Student: How does a binder grip a surface where greasy methionine and aromatic side chains lie beside charged groups that prefer water? That is the problem at this site on NirD, the nitrite reductase small subunit from Bacillales.

The target sequence is: MGSVKQVAASRVKLARLDELPLGTGKTVRLGALELAVFRLGDDTVRAVENRCPHKNGVLAEGMVSGHYVFCPMHDRKIDLNDGLVQKPDDGCVKTFGTWVEDGVVWVDVG

The starting minibinder, 90 residues long, is: SDEFEREIRKTMKKLDKVKKISRQEKKNAIKHMLRIIGQESEEEVERLADMTFKEIGEVFIERIRKSPESKKAKKRFRRFLEGFLDAKLQ

A model of the two together, with the target as the first chain:
Amino acid sequence: MGSVKQVAASRVKLARLDELPLGTGKTVRLGALELAVFRLGDDTVRAVENRCPHKNGVLAEGMVSGHYVFCPMHDRKIDLNDGLVQKPDDGCVKTFGTWVEDGVVWVDVG
Amino acid sequence: SDEFEREIRKTMKKLDKVKKISRQEKKNAIKHMLRIIGQESEEEVERLADMTFKEIGEVFIERIRKSPESKKAKKRFRRFLEGFLDAKLQ
């Protein structure tokens, strides 16, 4: 972890907005925390835990449509706004607040 | 054709009428559909992306019919496509 530490208890730089792919996500590791970060079609950014609750699928590798991601392993549809797995399935993932300032994406990990 | 095939054709026809599906989003959906049947390949994604959703539907109906786990593939395919169409209609 060298000299790169979280600034304040909770706010961390994730990436530049233009470095985030459209249509899928990016895995970002912050210590023990593993995030899936998504740039949506309107350049809104969402961040969730990277592992699907069903079989631990890597959500950053999932297909994004609108504000949903489809887990690559078993097609769980997850709402990126609230982290809830959509019916008929169950479960959730933790979501993290994000915002964009001057082309830089920040996350609230606390 | 059976109920599965009719449902898929109906959904694919609707998807062809949705104008807000970018080529990259279409490729991502194709990739997911190929993953369901264990045939994921970037070359195949690129090839299928040049087709209409109607044509893509016919490809997958045929491949799922030949799949050794056809019933499981049909369930996943139907679920995915319904979720995808719903997301695009919002």
């Amino acid at each position: 972890m060298g000299s790169v530490k979280q600034v304040a208890a909770s706010r961390v730089k994730l990436a530049r907005l233009d470095e985030l792919p459209l249509g899928t996500g990016k895995t970002v590791r912050l210590g023990a925390l593993e995030l899936a970060v998504f740039r949506l079609g309107d350049d809104t950014v969402r961040a969730v835990e990277n592992r699907c609750p069903h079989k631990n699928g890597v959500l950053a590798e999932g297909m994004v449509s609108g504000h949903y991601v489809f887990c690559p392993m078993h097609d769980r549809k997850i709402d990126l706004n609230d982290g809830l797995v959509q019916k008929p399935d169950d479960g959730c993932v933790k979501t993290f607040g994000t915002w964009v300032e001057d082309g830089v994406v920040w996350v609230d990990v606390g | 054709s059976d109920e599965f095939e009719r449902e898929i054709r109906k959904t694919m026809k609707k998807l062809d009428k949705v104008k807000k599906i970018s080529r990259q989003e279409k490729k991502n959906a194709i990739k997911h559909m190929l993953r369901i049947i264990g045939q994921e390949s970037e070359e195949e994604v690129e090839r299928l992306a040049d087709m209409t959703f109607k044509e893509i539907g016919e490809v997958f109906i045929e491949r799922i019919r030949k799949s050794p786990e056809s019933k499981k593939a049909k369930k996943r395919f139907r679920r995915f496509l319904e979720g995808f169409l719903d997301a695009k209609l919002q």

Tutor: Every structure and binding outcome here is computed, and none is measured. We compare each variant with the current lead, initially the starting design, which has no reliable placement on NirD.

Student: Does p.Phe84Lys with p.Ala87Leu leave binding unchanged?

Tutor: No, predicted binding goes down. Helix 5 trades an aromatic ring for a charge and gains bulk nearby. Neither design docks convincingly, so contacts cannot explain the drop.

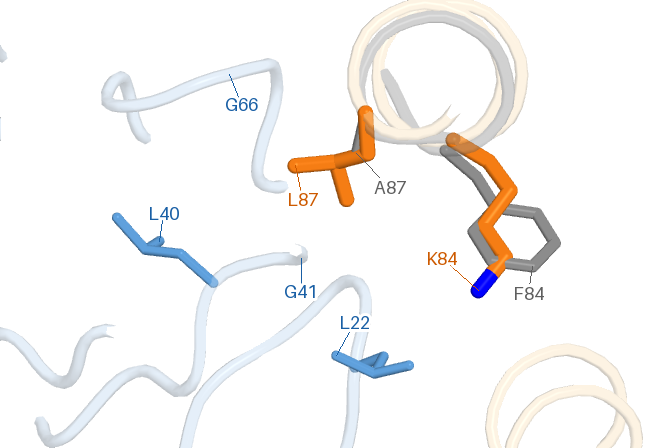
Substitutions p.Phe84Lys and p.Ala87Leu near target Leu22, Leu40 and Gly66, with the old binder overlaid on the new pose (old side chains gray, new orange, target blue). The close-ups each come from a single predicted structure, whose polar contacts are dashed; the description keeps to bonds found in a majority of the models.

Student: What's the effect of p.Ala29Ile with p.Ile36Pro?

Tutor: Negative, by prediction. Proline may disrupt helix 2, but the placement remains uncertain and the two effects cannot be separated.

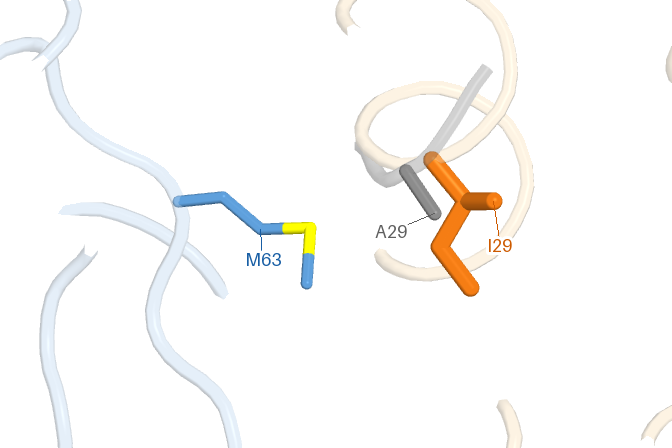
Substitution p.Ala29Ile beside target Met63.

Student: Would p.Ala29Val, p.Thr52Ser and p.Glu82Ile together hurt how the binder sticks?

Tutor: No, they should help, actually. The binder now takes a defined position, with Val29 in helix 2 resting against target Met63, a plausible hydrophobic match. Ser52 in a loop and Ile82 in helix 5 make no lasting target contact, though either could contribute. All three carry forward into the current lead.

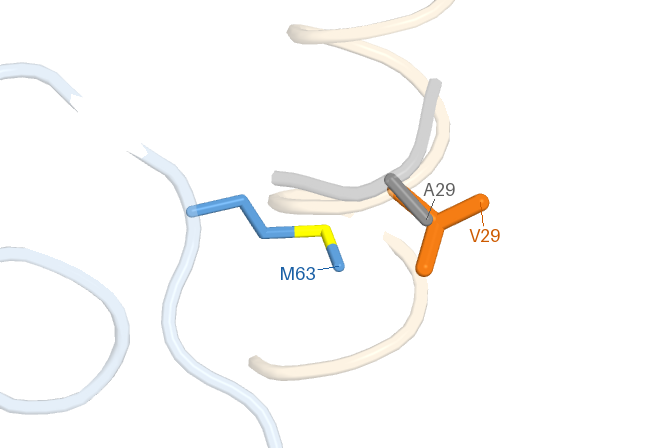
Substitution p.Ala29Val beside target Met63.

Student: Do p.Phe4Asp, p.Asn28Arg and p.His32Arg leave binding unchanged?

Tutor: No, predicted binding falls sharply. In the lead's helix 2, Asn28 lies against target Met63 and His32 hydrogen-bonds to target Asp75, while Phe4 in helix 1 has no stable target contact. The variant loses its defined placement, perhaps because two long arginines fit poorly here.

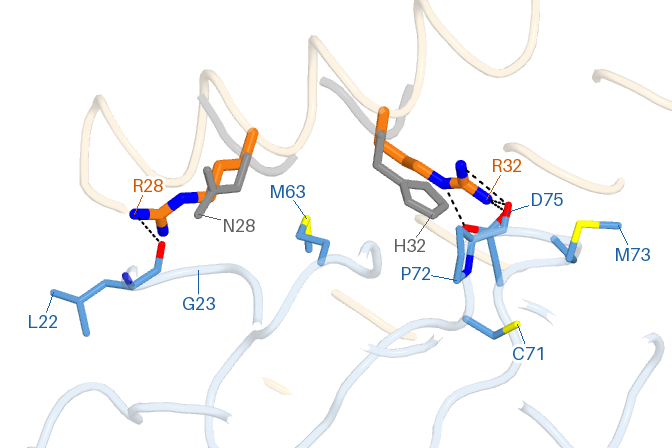
Substitutions p.Asn28Arg and p.His32Arg near target Met63, Pro72 and Asp75.

Student: What's the effect of p.Lys17Asp?

Tutor: Neutral, as modelled. Neither side chain at this helix 1 position engages NirD, which may be why reversing the charge matters little. The lead keeps Lys17.

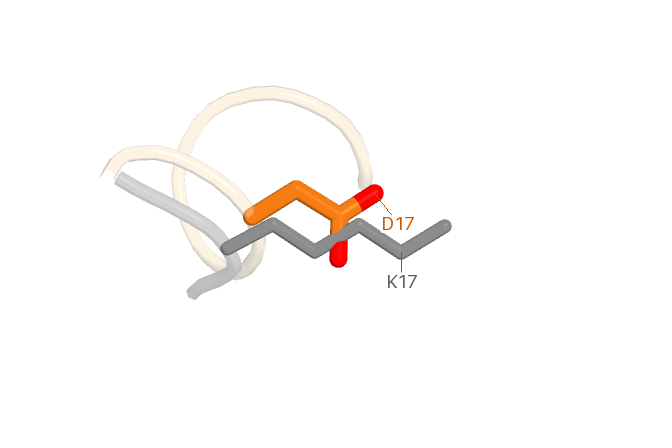
Substitution p.Lys17Asp, with no target residue close enough to draw.

Student: Would p.Arg79Ser hurt binding?

Tutor: Yes, it's predicted to hurt badly. Binder Arg79 in helix 5 forms a salt bridge with target Asp89, despite sitting near the target's own positive Arg76. Serine lacks both reach and charge, and the docking becomes uncertain, suggesting that the bridge outweighs the repulsion.

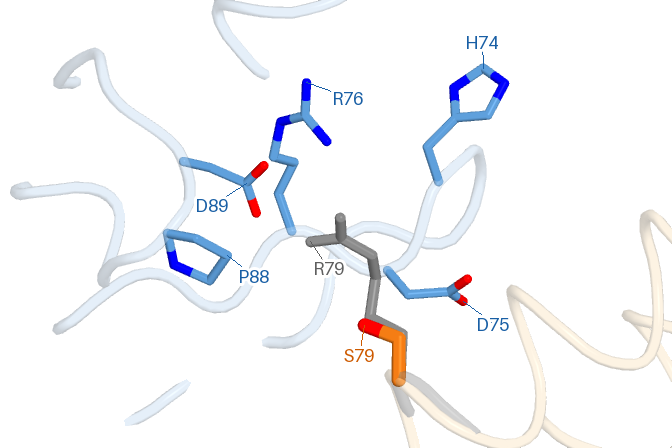
Substitution p.Arg79Ser near target Arg76 and Asp89, with the variant overlaid on the earlier pose.

Student: Does p.Phe80Glu leave binding unchanged?

Tutor: No, computed binding drops steeply. Binder Phe80 in helix 5 nestles against target Met63, Phe70 and Asp75. With glutamate, no dependable placement remains, probably because it puts a negative charge against greasy side chains and another acid.

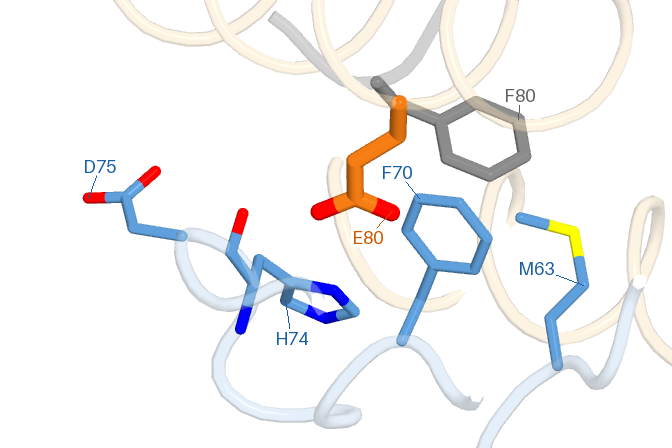
Substitution p.Phe80Glu among target Met63, Phe70 and Asp75.

Student: What's the effect of p.Arg76Leu?

Tutor: Negative, and strongly so in the prediction. The binder's Arg76, in helix 5, lies against target Asp75, forms a salt bridge with it, and hydrogen-bonds to the backbone of target Pro72 and Met73. Leucine offers none of that polar chemistry, which likely explains why the variant has no clear docking position.

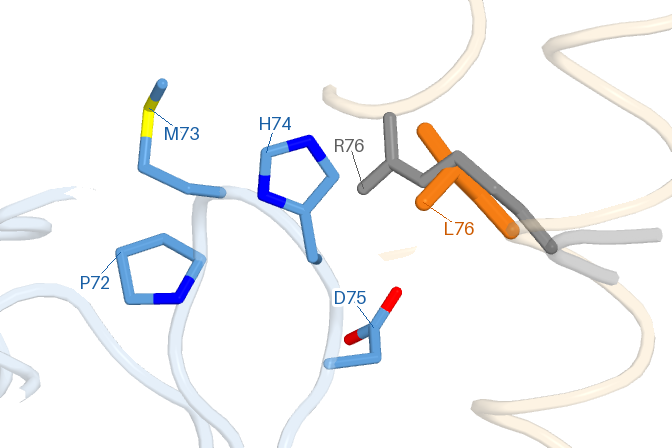
Substitution p.Arg76Leu near target Pro72, Met73 and Asp75.

Student: Would p.Ala87Val hurt the binder's grip?

Tutor: No, it's predicted to help a great deal. Binder Ala87 in helix 5 touches target Tyr68, whereas valine reaches target Ser65 as well. Its extra methyl groups seem to fill spare room against these strand residues. Val87 joins the current lead.

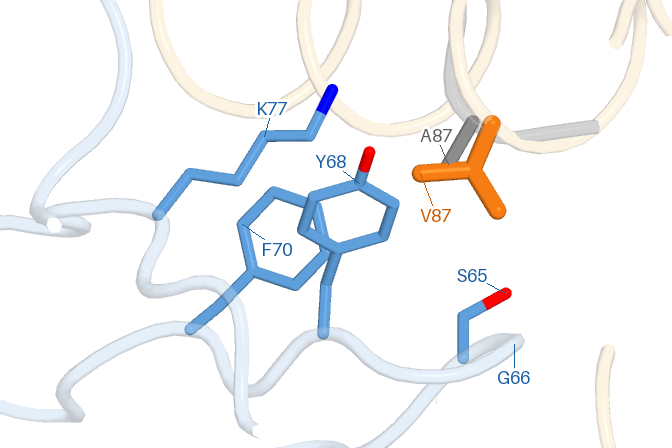
Substitution p.Ala87Val beside target Ser65 and Tyr68.

Student: Do p.Val29Leu, p.Gly83His and p.Leu89Arg leave binding unchanged?

Tutor: No, modelled binding goes far down. Binder Leu29 only grazes target Met63. In helix 5, His83 leans on target Phe70 and Lys77 but loses glycine's backbone hydrogen bond to that lysine, while position 89 stays unengaged. Binder Arg76 also stops packing against target Asp75. Added bulk may unsettle the fit, but no single substitution can be blamed.

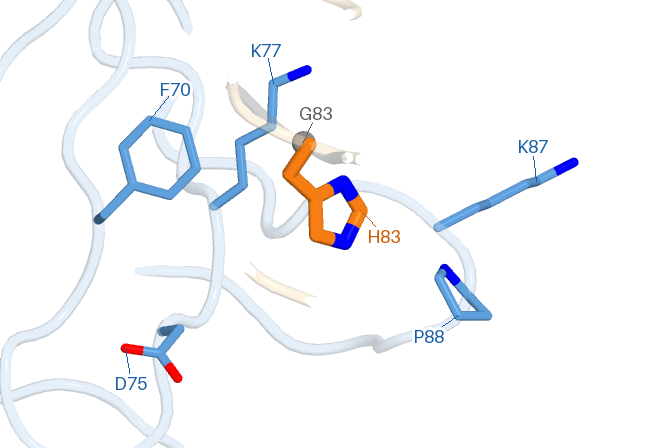
Substitution p.Gly83His near target Phe70, Asp75 and Lys77.

Student: What's the effect of p.Lys10Glu?

Tutor: Neutral, by prediction. This helix 1 position makes no persistent target contact with either charge, and the lead keeps Lys10.

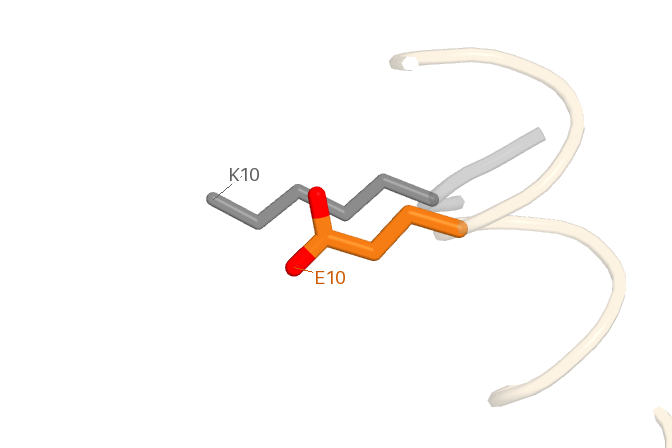
Substitution p.Lys10Glu, with no target residue within drawing range.

Student: Would p.Val87Asp hurt binding?

Tutor: Yes, it's expected to hurt severely. Binder Asp87 still touches target Tyr68 and replaces packing against target Ser65 with a hydrogen bond, while binder Glu25 loses its bond to that serine. The new bond probably cannot repay the cost of stripping water from a carboxylate.

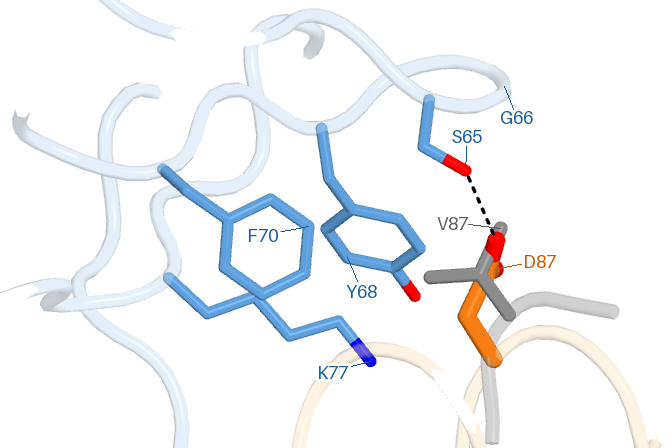
Substitution p.Val87Asp beside target Ser65 and Tyr68.

Student: Does p.Phe4Tyr with p.Glu62Lys leave binding unchanged?

Tutor: No, predicted binding goes up. Neither position, in helices 1 and 4 respectively, holds on to NirD before or after, so contacts don't explain the gain. Binder Glu25 even loses its hydrogen bond to target Ser65, suggesting that bond is dispensable. Both substitutions enter the current lead.

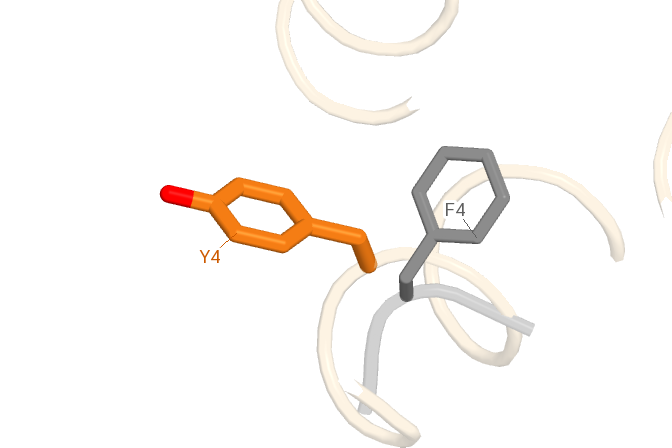
Substitution p.Phe4Tyr, with no target residue near enough to show.

Student: What does p.Arg79Glu with p.Asp86Asn do to binding?

Tutor: Negative, with a large predicted loss. Binder position 79 gives up its salt bridge to target Asp89, and position 86, also in helix 5, loses a faint touch on target Lys77. The missing bridge is the likelier cause, given the earlier serine result.

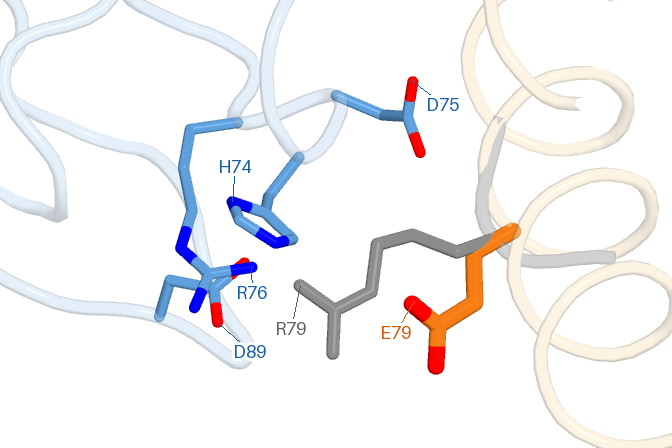
Substitution p.Arg79Glu near target Arg76 and Asp89.

Student: Would combining p.Lys17Asp, p.Gly83His and p.Val87Asp hurt?

Tutor: Yes, it's predicted to hurt greatly. Binder Asp17 stays out of contact. His83 meets target Phe70 and Lys77, this time keeping the backbone hydrogen bond, while Asp87 retains target Tyr68 but loses Ser65. Asp87 is damaging on its own, so histidine need not be responsible.

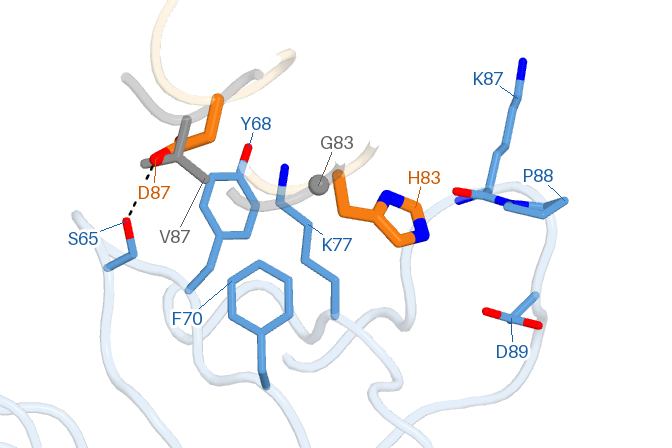
Substitutions p.Gly83His and p.Val87Asp near target Ser65, Tyr68, Phe70 and Lys77.

Student: Does p.Arg76Met leave binding unchanged?

Tutor: No, computed binding falls a long way. Methionine merely brushes target Met73 and Asp75, without arginine's salt bridge or hydrogen bonds, and binder Arg35 loses its packing against target Pro72. A long, flexible side chain is apparently not enough here.

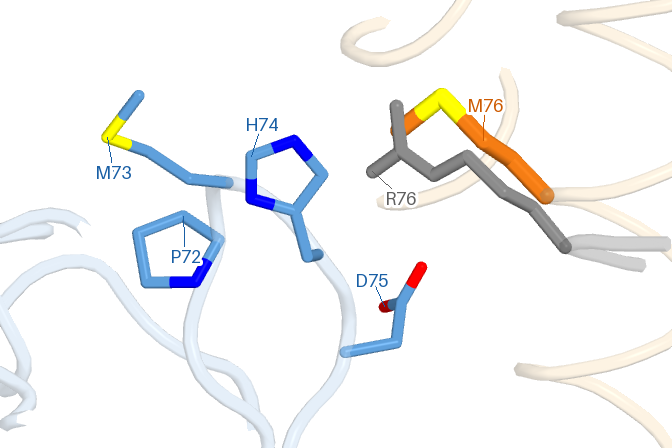
Substitution p.Arg76Met near target Pro72, Met73 and Asp75.

Student: What's the effect of p.Arg76Glu with p.Gln90Met?

Tutor: Negative, heavily so as modelled. Binder Glu76 sets a negative charge beside target Asp75, where arginine makes a salt bridge, and binder Gly83 loses its backbone bond to target Lys77. At the binder's tip, Met90 settles against target Tyr68, whereas glutamine only skims His67 and Tyr68. Any benefit there seems overwhelmed by the charge reversal.

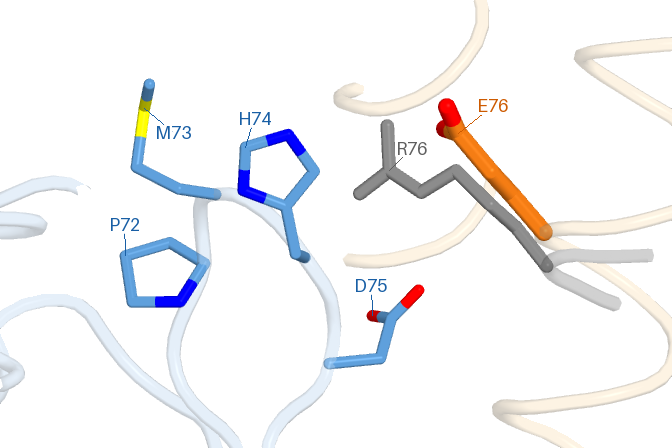
Substitution p.Arg76Glu near target Pro72, Met73 and Asp75.

Student: Would p.Val29Tyr, p.Arg79His and p.Phe84Ser hurt how it sticks?

Tutor: Yes, the predicted damage is large, and the placement becomes unreliable. In the lead, Val29 touches target Met63, Arg79 pairs with target Asp89, and Phe84 covers target Met63 and Ser65. Crowding by tyrosine, a lost charge and a missing ring could each contribute.

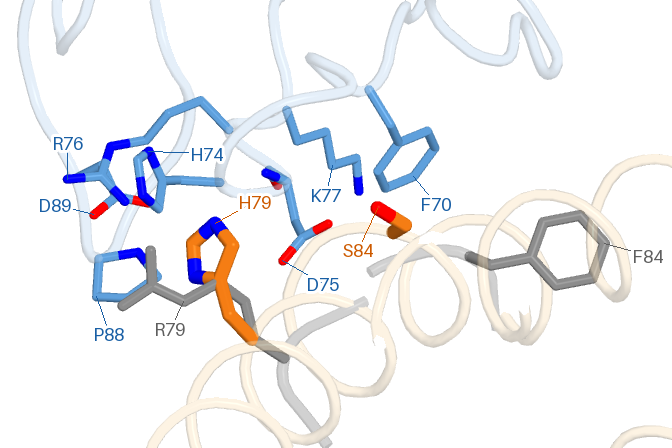
Substitutions p.Arg79His and p.Phe84Ser with target Phe70, Arg76 and Asp89, the variant overlaid on the earlier pose.

Student: Does p.Arg35Ala with p.Ile36Arg leave binding unchanged?

Tutor: No, predicted binding goes down. In helix 2, alanine removes Arg35's hydrogen bond to the target Glu61 backbone and its packing against target Pro72. Where Ile36 just grazes target Asp75, Arg36 lies against Pro72 and bonds to its backbone, but binder Arg76 loses its salt bridge to Asp75. The new contacts apparently don't cover those losses.

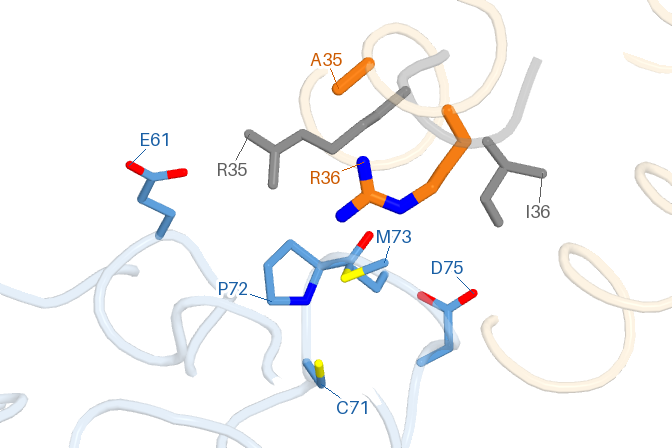
Substitutions p.Arg35Ala and p.Ile36Arg near target Glu61, Pro72 and Asp75.

Student: Which design comes out best overall?

Tutor: The one carrying p.Phe4Tyr, p.Ala29Val, p.Thr52Ser, p.Glu62Lys, p.Glu82Ile and p.Ala87Val. Its predicted binding is far better than the starting design's, with a confidently modelled interface.

Its sequence is: SDEYEREIRKTMKKLDKVKKISRQEKKNVIKHMLRIIGQESEEEVERLADMSFKEIGEVFIKRIRKSPESKKAKKRFRRFLIGFLDVKLQ

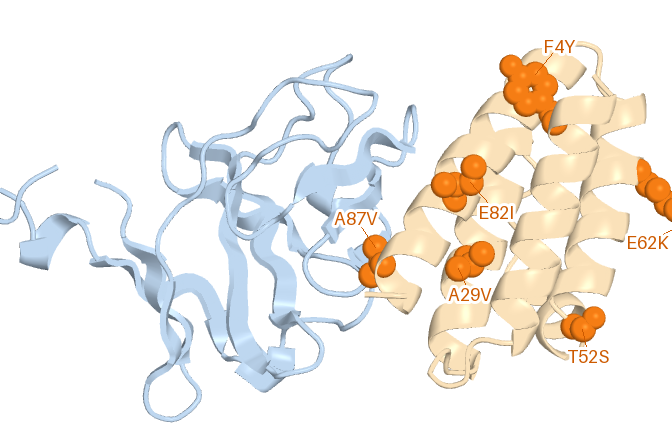
The whole final complex, with the target pale blue, the binder pale orange and side chains that differ from the start as orange spheres.

Student: So what does this target want from a binder?

Tutor: The predictions favor hydrophobic packing bordered by well-placed arginines, presented by helices 2 and 5. The clearest evidence lies in helix 5. Binder Arg76 supplies positive charge for target Asp75 and hydrogen bonds for the neighboring loop backbone, and Arg79 reaches target Asp89. Aromatic Phe80 covers target Met63 and Phe70, while compact, nonpolar Val87 suits target Ser65 and Tyr68 better than alanine or aspartate does.

Other contacts look worth keeping, though they change only in combinations. Binder Asn28, Val29 and Phe84 gather around target Met63, His32 bonds to target Asp75, Arg35 engages target Glu61 and Pro72, and Gly83 offers its backbone to target Lys77.

The predictions disfavor replacing binder Arg76 or Arg79, putting acids at 80 or 87 and, less certainly, going larger than valine at 29 or glycine at 83. Reversing the charge at 10 or 17, away from the interface, is expected to change little.